Side-chain replacements in a minibinder against a Eubacteriales N-acetyltransferase domain

The target was an N-acetyltransferase domain-containing protein from Eubacteriales, and the sequence used may cover only one domain. The site ran from a helix carrying E39, S42 and D43, across K63 and the L64–M66 loop, to W110 and H134.

Target sequence: MIINIQNVLRTSQLSTEILAGIARTGDYTAQLDSNYYRERLSDSLLTAVVYCDKTVRGVCVCKLSMIPDSCEIDSICIEEGFRRKGLGKKLLAHSLRNMRSQHIKTAYVWVNDGDAEAVEFFTAFGFKPDGKRHSGGSRFKIDIY

Starting binder, 70 residues: MNYRALRRALERAIRGRVTRVEPKEERRDGSVLLRVEVDGRVYTVLVSEDEKYALYFDQDNRLKVRKVRI

A model of the two together, with the target as the first chain:
Amino acid sequence: MIINIQNVLRTSQLSTEILAGIARTGDYTAQLDSNYYRERLSDSLLTAVVYCDKTVRGVCVCKLSMIPDSCEIDSICIEEGFRRKGLGKKLLAHSLRNMRSQHIKTAYVWVNDGDAEAVEFFTAFGFKPDGKRHSGGSRFKIDIY
Amino acid sequence: MNYRALRRALERAIRGRVTRVEPKEERRDGSVLLRVEVDGRVYTVLVSEDEKYALYFDQDNRLKVRKVRI
């Protein structure tokens, strides 16, 4: 199995494979076209997809944040049949390296209280609660140096 | 939200007329994501909870930070 990660530019035309891959990971609606997804990614700073062999099996979206020199991880989604293979870990690691190259110093993510798997996932990377809470969730952060 | 202050700040920064402001999302940190039309071009603008700052991508896809409230 060959794993490749590709950055998706907010302003570029998305390929049919990337559009289909995003839809398969559960982030889809009625239309598969670049204009539709460009609007949905309009506040994205960094987006990446992961291929298994030649097929997109996951996506990571990192968005604008009001905190200086930071971004907010909106989602990391892996296609259901491809979870527990380390793809989410590889996507997050790639996205954190890309943030570093873009001089982003802090990444944030909101995690719902009942989502123990997500808490474990982000904690394993070194994310820690930063004290902010909203609607049954907590914000976690990691410093990027 | 003080849309008049936001409109004036964006019109100065972009050198155009704001023709529409539409909310897209309220984020968990209290910031608000807006769709803003300036002379027919669409901008995505994130405004802080305290309404002091706005972030957007300019025509060259560069991130800009602007004070909104005077």

Every structure and binding outcome described here was computed rather than measured. The starting binder presented a β-sheet to the site, with K24 and R27 forming salt bridges to target E39 and D43. Binder L46, L55, F57 and L63 supplied hydrophobic contacts around target L64 and M66. Each variant was built on, and compared with, the best design so far, called the working design.

1. Next to the working design, the R27W variant was predicted to bind far worse, and had no reliable pose. In the binder's first strand, R27 had paired with target D43 and hydrogen-bonded to the backbone of target L64. A bulky, neutral indole was presumably a poor substitute for that flexible, charged side chain.

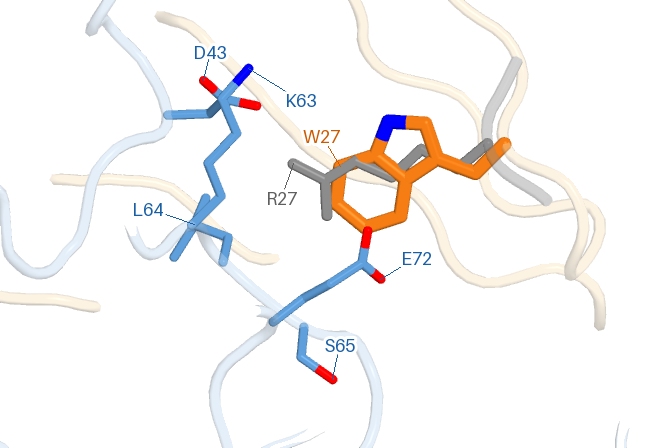
R27W laid onto the earlier pose near target D43, K63 and L64, with the old side chain gray, the new one orange and target residues blue. These views use one predicted model apiece and draw its polar contacts as dashes; the description keeps to bonds found in a majority of the models.

2. For D29Q with F57Y, the computed verdict was much weaker binding, with no dependable placement. Binder D29, in a loop, had only grazed target M66 and W110, whereas F57, in the fourth strand, lay against target R10, D43, L45 and L64. Burying a tyrosine hydroxyl there may have been costly, but the replacements were not separated.

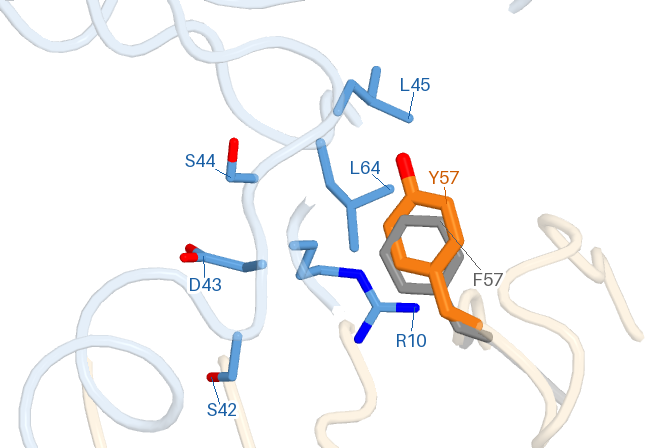
F57Y laid onto the earlier pose beside target R10, D43, L45 and L64.

3. With V21I and R27E, the modelled interface bound far worse and the pose became uncertain. Binder V21, in the first strand, had no persistent target contact. Suspicion therefore fell on the charge reversal, which put a carboxylate where arginine had paired with target D43.

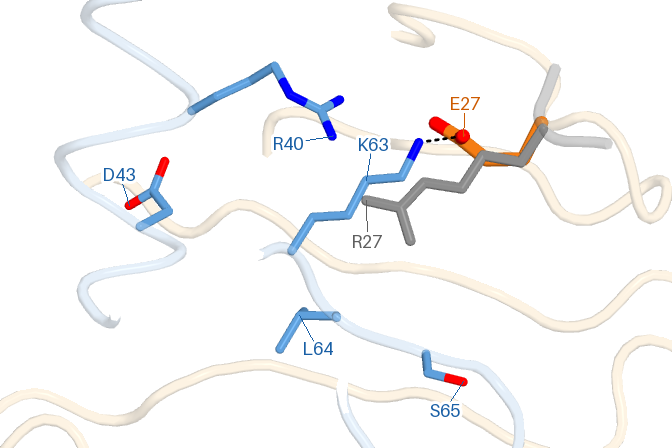
R27E with target D43, K63 and L64.

4. Set against the working design, L63S was predicted to bind more tightly, and it was kept. The binder's loop leucine had packed on target L64, while the serine only brushed target Q102, and the pose shifted. Binder E25 left its unfavorable neighbor, target D43, for a salt bridge with target K63. There were apparent costs too: binder R27 lost its bridge to target D43, and binder E22 approached the like charge of target E39. I inferred that removing the leucine allowed a better overall seating.

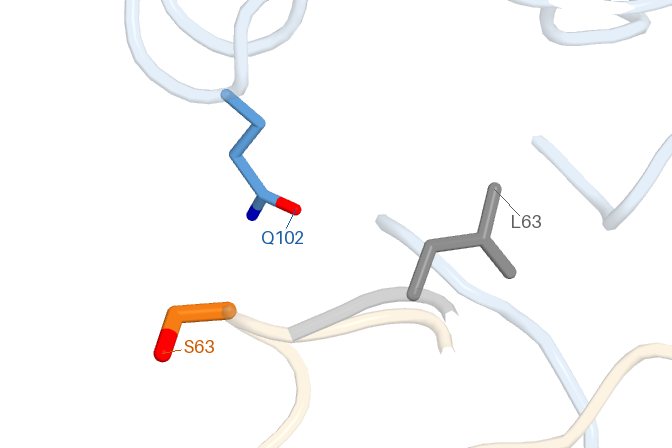
L63S near target Q102, with the earlier binder superposed on the variant's pose.

5. Bearing E37V, the binder was expected to hold the target about as strongly as before. Neither side chain at this second-strand position made a lasting target contact. Some packing elsewhere lapsed, including binder V65 on target L45, with no evident penalty. The working design kept E37.

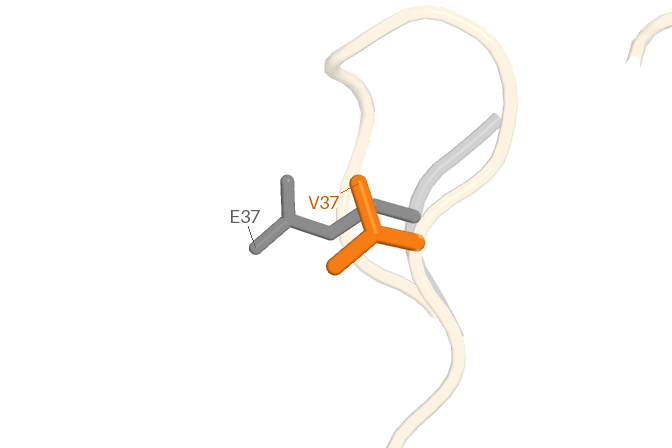
E37V, with no target residue close enough to draw.

6. According to the model, R27Y with F57I lowered affinity. The tyrosine still packed on target K63 but lost arginine's hydrogen bond to the target L64 backbone. The isoleucine scarcely reached target L45, where phenylalanine had covered target S44, L45 and L64. Either loss could have mattered, and neither replacement was kept.

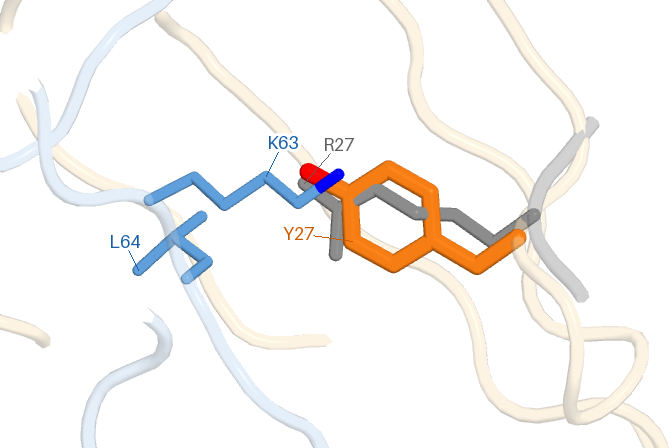
R27Y beside target K63 and L64.

7. Compared with the working design, the F57M and R62F variant was predicted to bind far worse. Methionine kept contact with target L45 and L64 but not S44. Binder R62, in a loop, had hydrogen-bonded to the backbone of target S42 and S44, while phenylalanine instead packed on target L9, R10, S44 and L45. The added packing apparently did not repay the pair's losses.

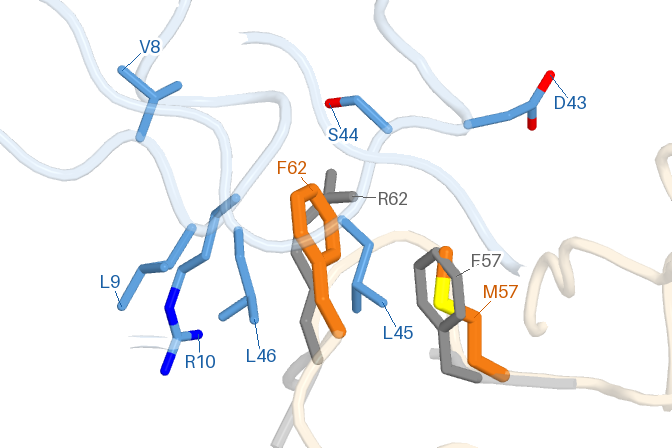
R62F and F57M among target L9, R10, S44 and L45.

8. The computed verdict on S48P with L55Y was a large loss of affinity. Binder L55, in the fourth strand, had packed on target M66, whereas tyrosine made only glancing contact with target L64 and P68. At loop position 48, proline skimmed target M66 much as serine had. Losing the leucine's fit seemed a likely cause, although proline could also have strained the loop.

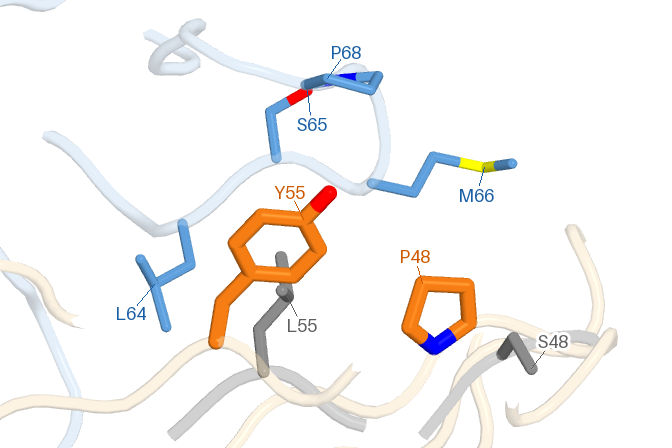
L55Y and S48P near target L64, M66 and P68.

9. With R8E and R15G, the predicted interface bound much as before. These binder positions, in the helix and a loop respectively, had no sustained target contact before or after. That probably explained why so large a change in charge was tolerated. The pair was not carried forward.

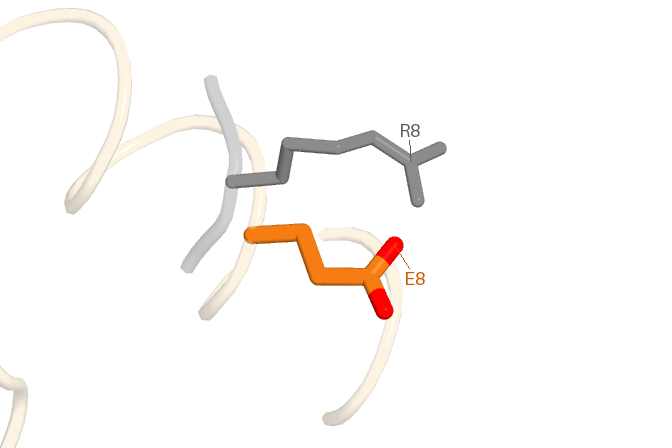
R8E, with no target residue within drawing range.

10. Relative to the working design, T44D with L46I was predicted to bind far more weakly, and no convincing pose emerged. Both lay in the binder's third strand, where T44 had hydrogen-bonded to the target D43 backbone and L46 had packed along target L64, S65 and M66. Aspartate brought negative charge toward an acidic residue, and isoleucine moved a branch closer to the backbone. Their effects could not be told apart here.

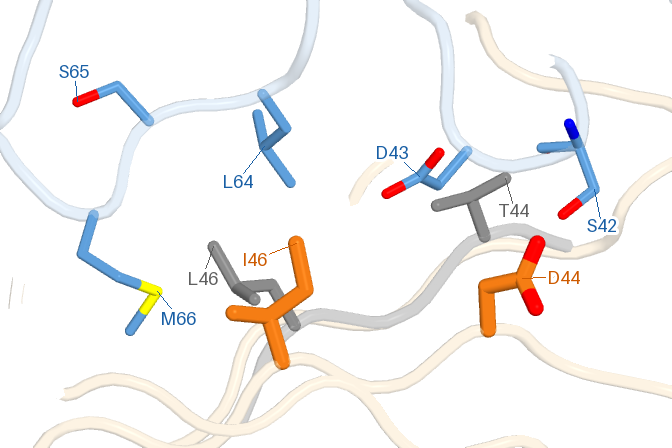
L46I and T44D facing target D43, L64, S65 and M66.

11. Carrying R27K and E51G, the binder was predicted to bind more strongly, and this became the working design. Lysine preserved the hydrogen bond to the target L64 backbone, shed arginine's close approach to the positive target K63, and formed a salt bridge with target E72. Binder R62 also gained hydrogen bonds to target T11 and the L9 backbone. Better charge pairing was an attractive explanation, but G51, in a loop clear of the target, may have contributed indirectly.

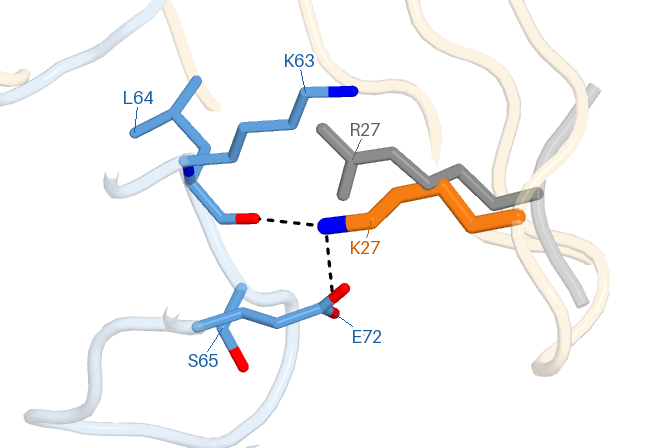
R27K with target K63, L64 and E72.

12. In the model, R28I with S48A left affinity about where it was, and the pair was not kept. Isoleucine packed on target W110 and H134 as the binder's loop arginine had, suggesting that these rings mainly needed an aliphatic surface. Alanine, like serine, made only marginal contact with target M66.

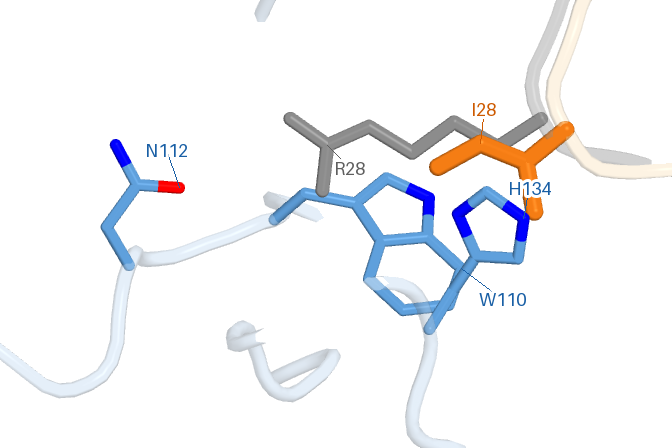
R28I against target W110 and H134.

13. Next to the working design, T44S was predicted to bind worse. Serine retained a hydroxyl, yet lost the hydrogen bond to the target D43 backbone and only grazed target S42, D43 and L64. Threonine's methyl group probably helped hold the hydroxyl in position, and its β-branching also suits a strand.

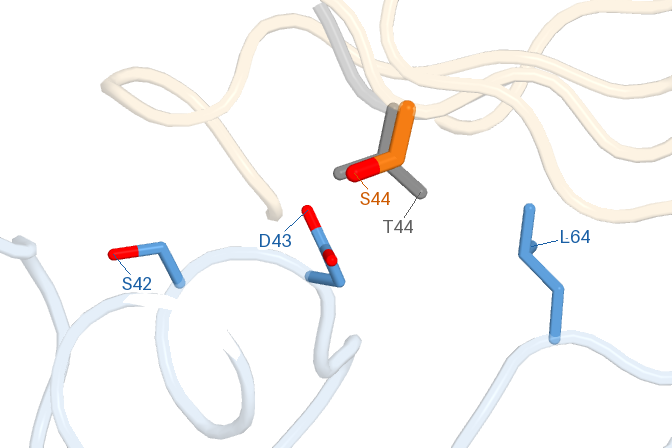
T44S near target S42, D43 and L64.

14. For F57M alone, the computed verdict was weaker binding. Methionine again reached target L45 and L64 but not S44, and the hydrogen bond from binder T44 to the target D43 backbone disappeared. A rigid, flat ring seemed to support this region better than a flexible chain did.

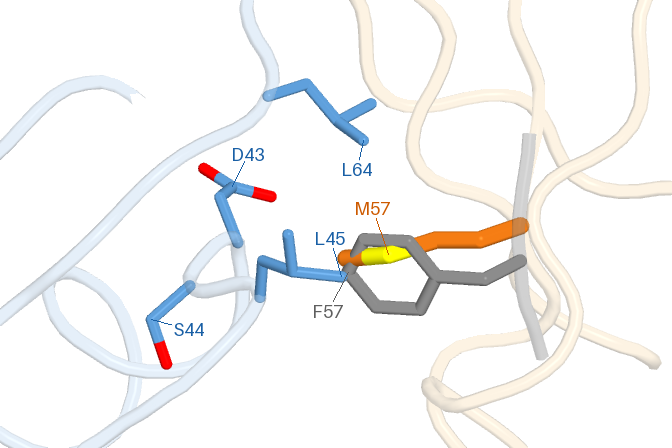
F57M beside target S44, L45 and L64.

15. With R28K, the modelled interface bound about equally well, and the working design kept its arginine. Lysine also lay against target W110 and H134. Together with the isoleucine result, this suggested that the guanidinium group was dispensable as long as the rings were covered.

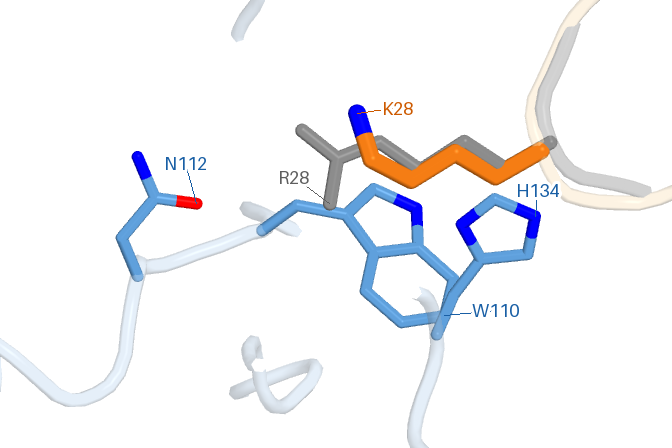
R28K against target W110 and H134.

16. Measured by the model against the working design, Y53E with K64D was predicted to bind more tightly, and both were carried forward. Glutamate in the binder's fourth strand packed on target M66 as tyrosine had, while binder loop position 64 made no steady contact either way. Binder R28 gained a hydrogen bond to target N112, but binder R62 lost one to target T11. The contacts did not explain the gain, and neither replacement could be credited alone.

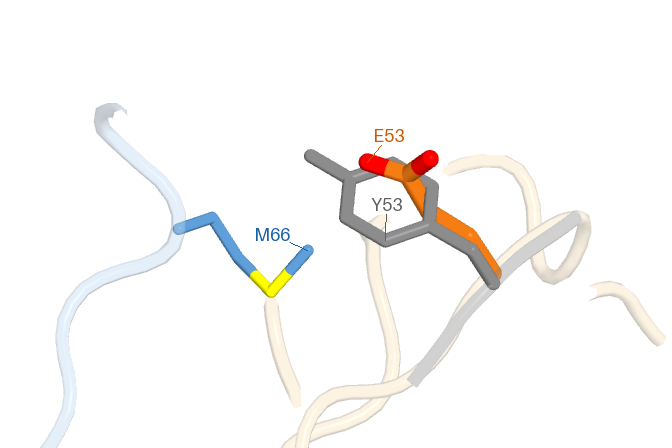
Y53E beside target M66.

17. Bearing T44D alone, the binder was expected to bind far less strongly. Aspartate pressed against target D43 without threonine's backbone hydrogen bond, and binder K27 lost its bond to the target L64 backbone. With no second replacement involved, the penalty belonged to this position. It probably reflected the missing hydrogen bond, as with serine, compounded by burying one carboxylate near another.

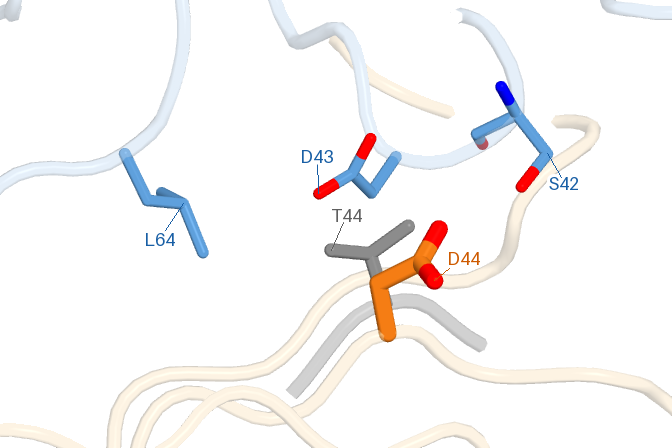
T44D with target S42, D43 and L64.

18. By the model's reckoning, D29E made little difference to affinity, and it was not kept. The binder's loop aspartate had just brushed target M66, while the longer glutamate approached the like charge of target E72. The backbone of binder R28 gained a hydrogen bond to target H134, perhaps offsetting that repulsion.

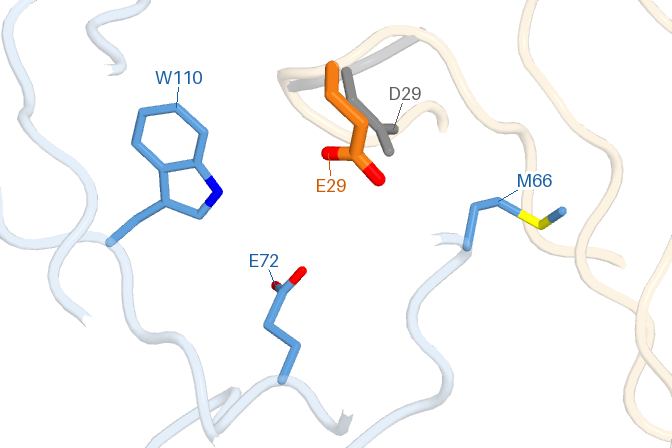
D29E near target M66, E72 and W110.

19. Compared with the working design, S48T with R62E was predicted to bind far worse, with no trustworthy pose. Binder S48 had packed on target M66, and R62 had hydrogen-bonded to the backbone of target L9, S42 and S44. Glutamate, like the earlier phenylalanine, could not donate to backbone carbonyls. That was a plausible cause, though position 62 was never changed alone.

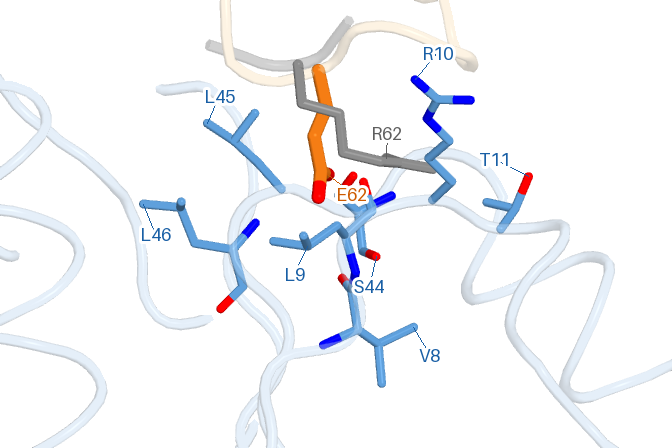
R62E near target L9, R10, T11 and S44.

The best design overall was variant 16, combining R27K, E51G, Y53E, L63S and K64D. It was predicted to bind far better than the starting design, with a confidently modelled interface.

Final binder: MNYRALRRALERAIRGRVTRVEPKEEKRDGSVLLRVEVDGRVYTVLVSEDGKEALYFDQDNRSDVRKVRI

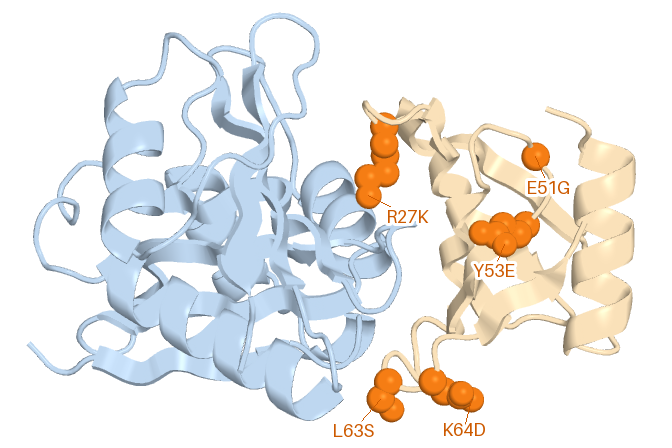
The final complex, with the target pale blue, the binder pale orange and side chains differing from the start shown as orange spheres.

For this target, the predictions favored a hydrophobic center with well-placed polar groups around it. Binder L46, L55 and F57 covered target L45 and L64–M66. Phenylalanine was preferred to methionine at 57, while the evidence for the leucines came only from paired replacements. Position 44 favored threonine, bonded to the target D43 backbone, over serine and especially aspartate. Position 63 did better with a small serine than with leucine.

Around that center, the favored design used a slender cation, K27, to reach target E72 and the L64 backbone, and a long hydrogen-bond donor, R62, to reach the backbone of target L9, S42 and S44. Binder K24 and R35 paired with the acidic E39–D43 stretch, and binder E25 with target K63. Position 28 accepted arginine, lysine or isoleucine against target W110 and H134. The predictions argued against aromatic or acidic residues at 27 and 62 and against reshaping the hydrophobic center, although most of those variants carried a second replacement.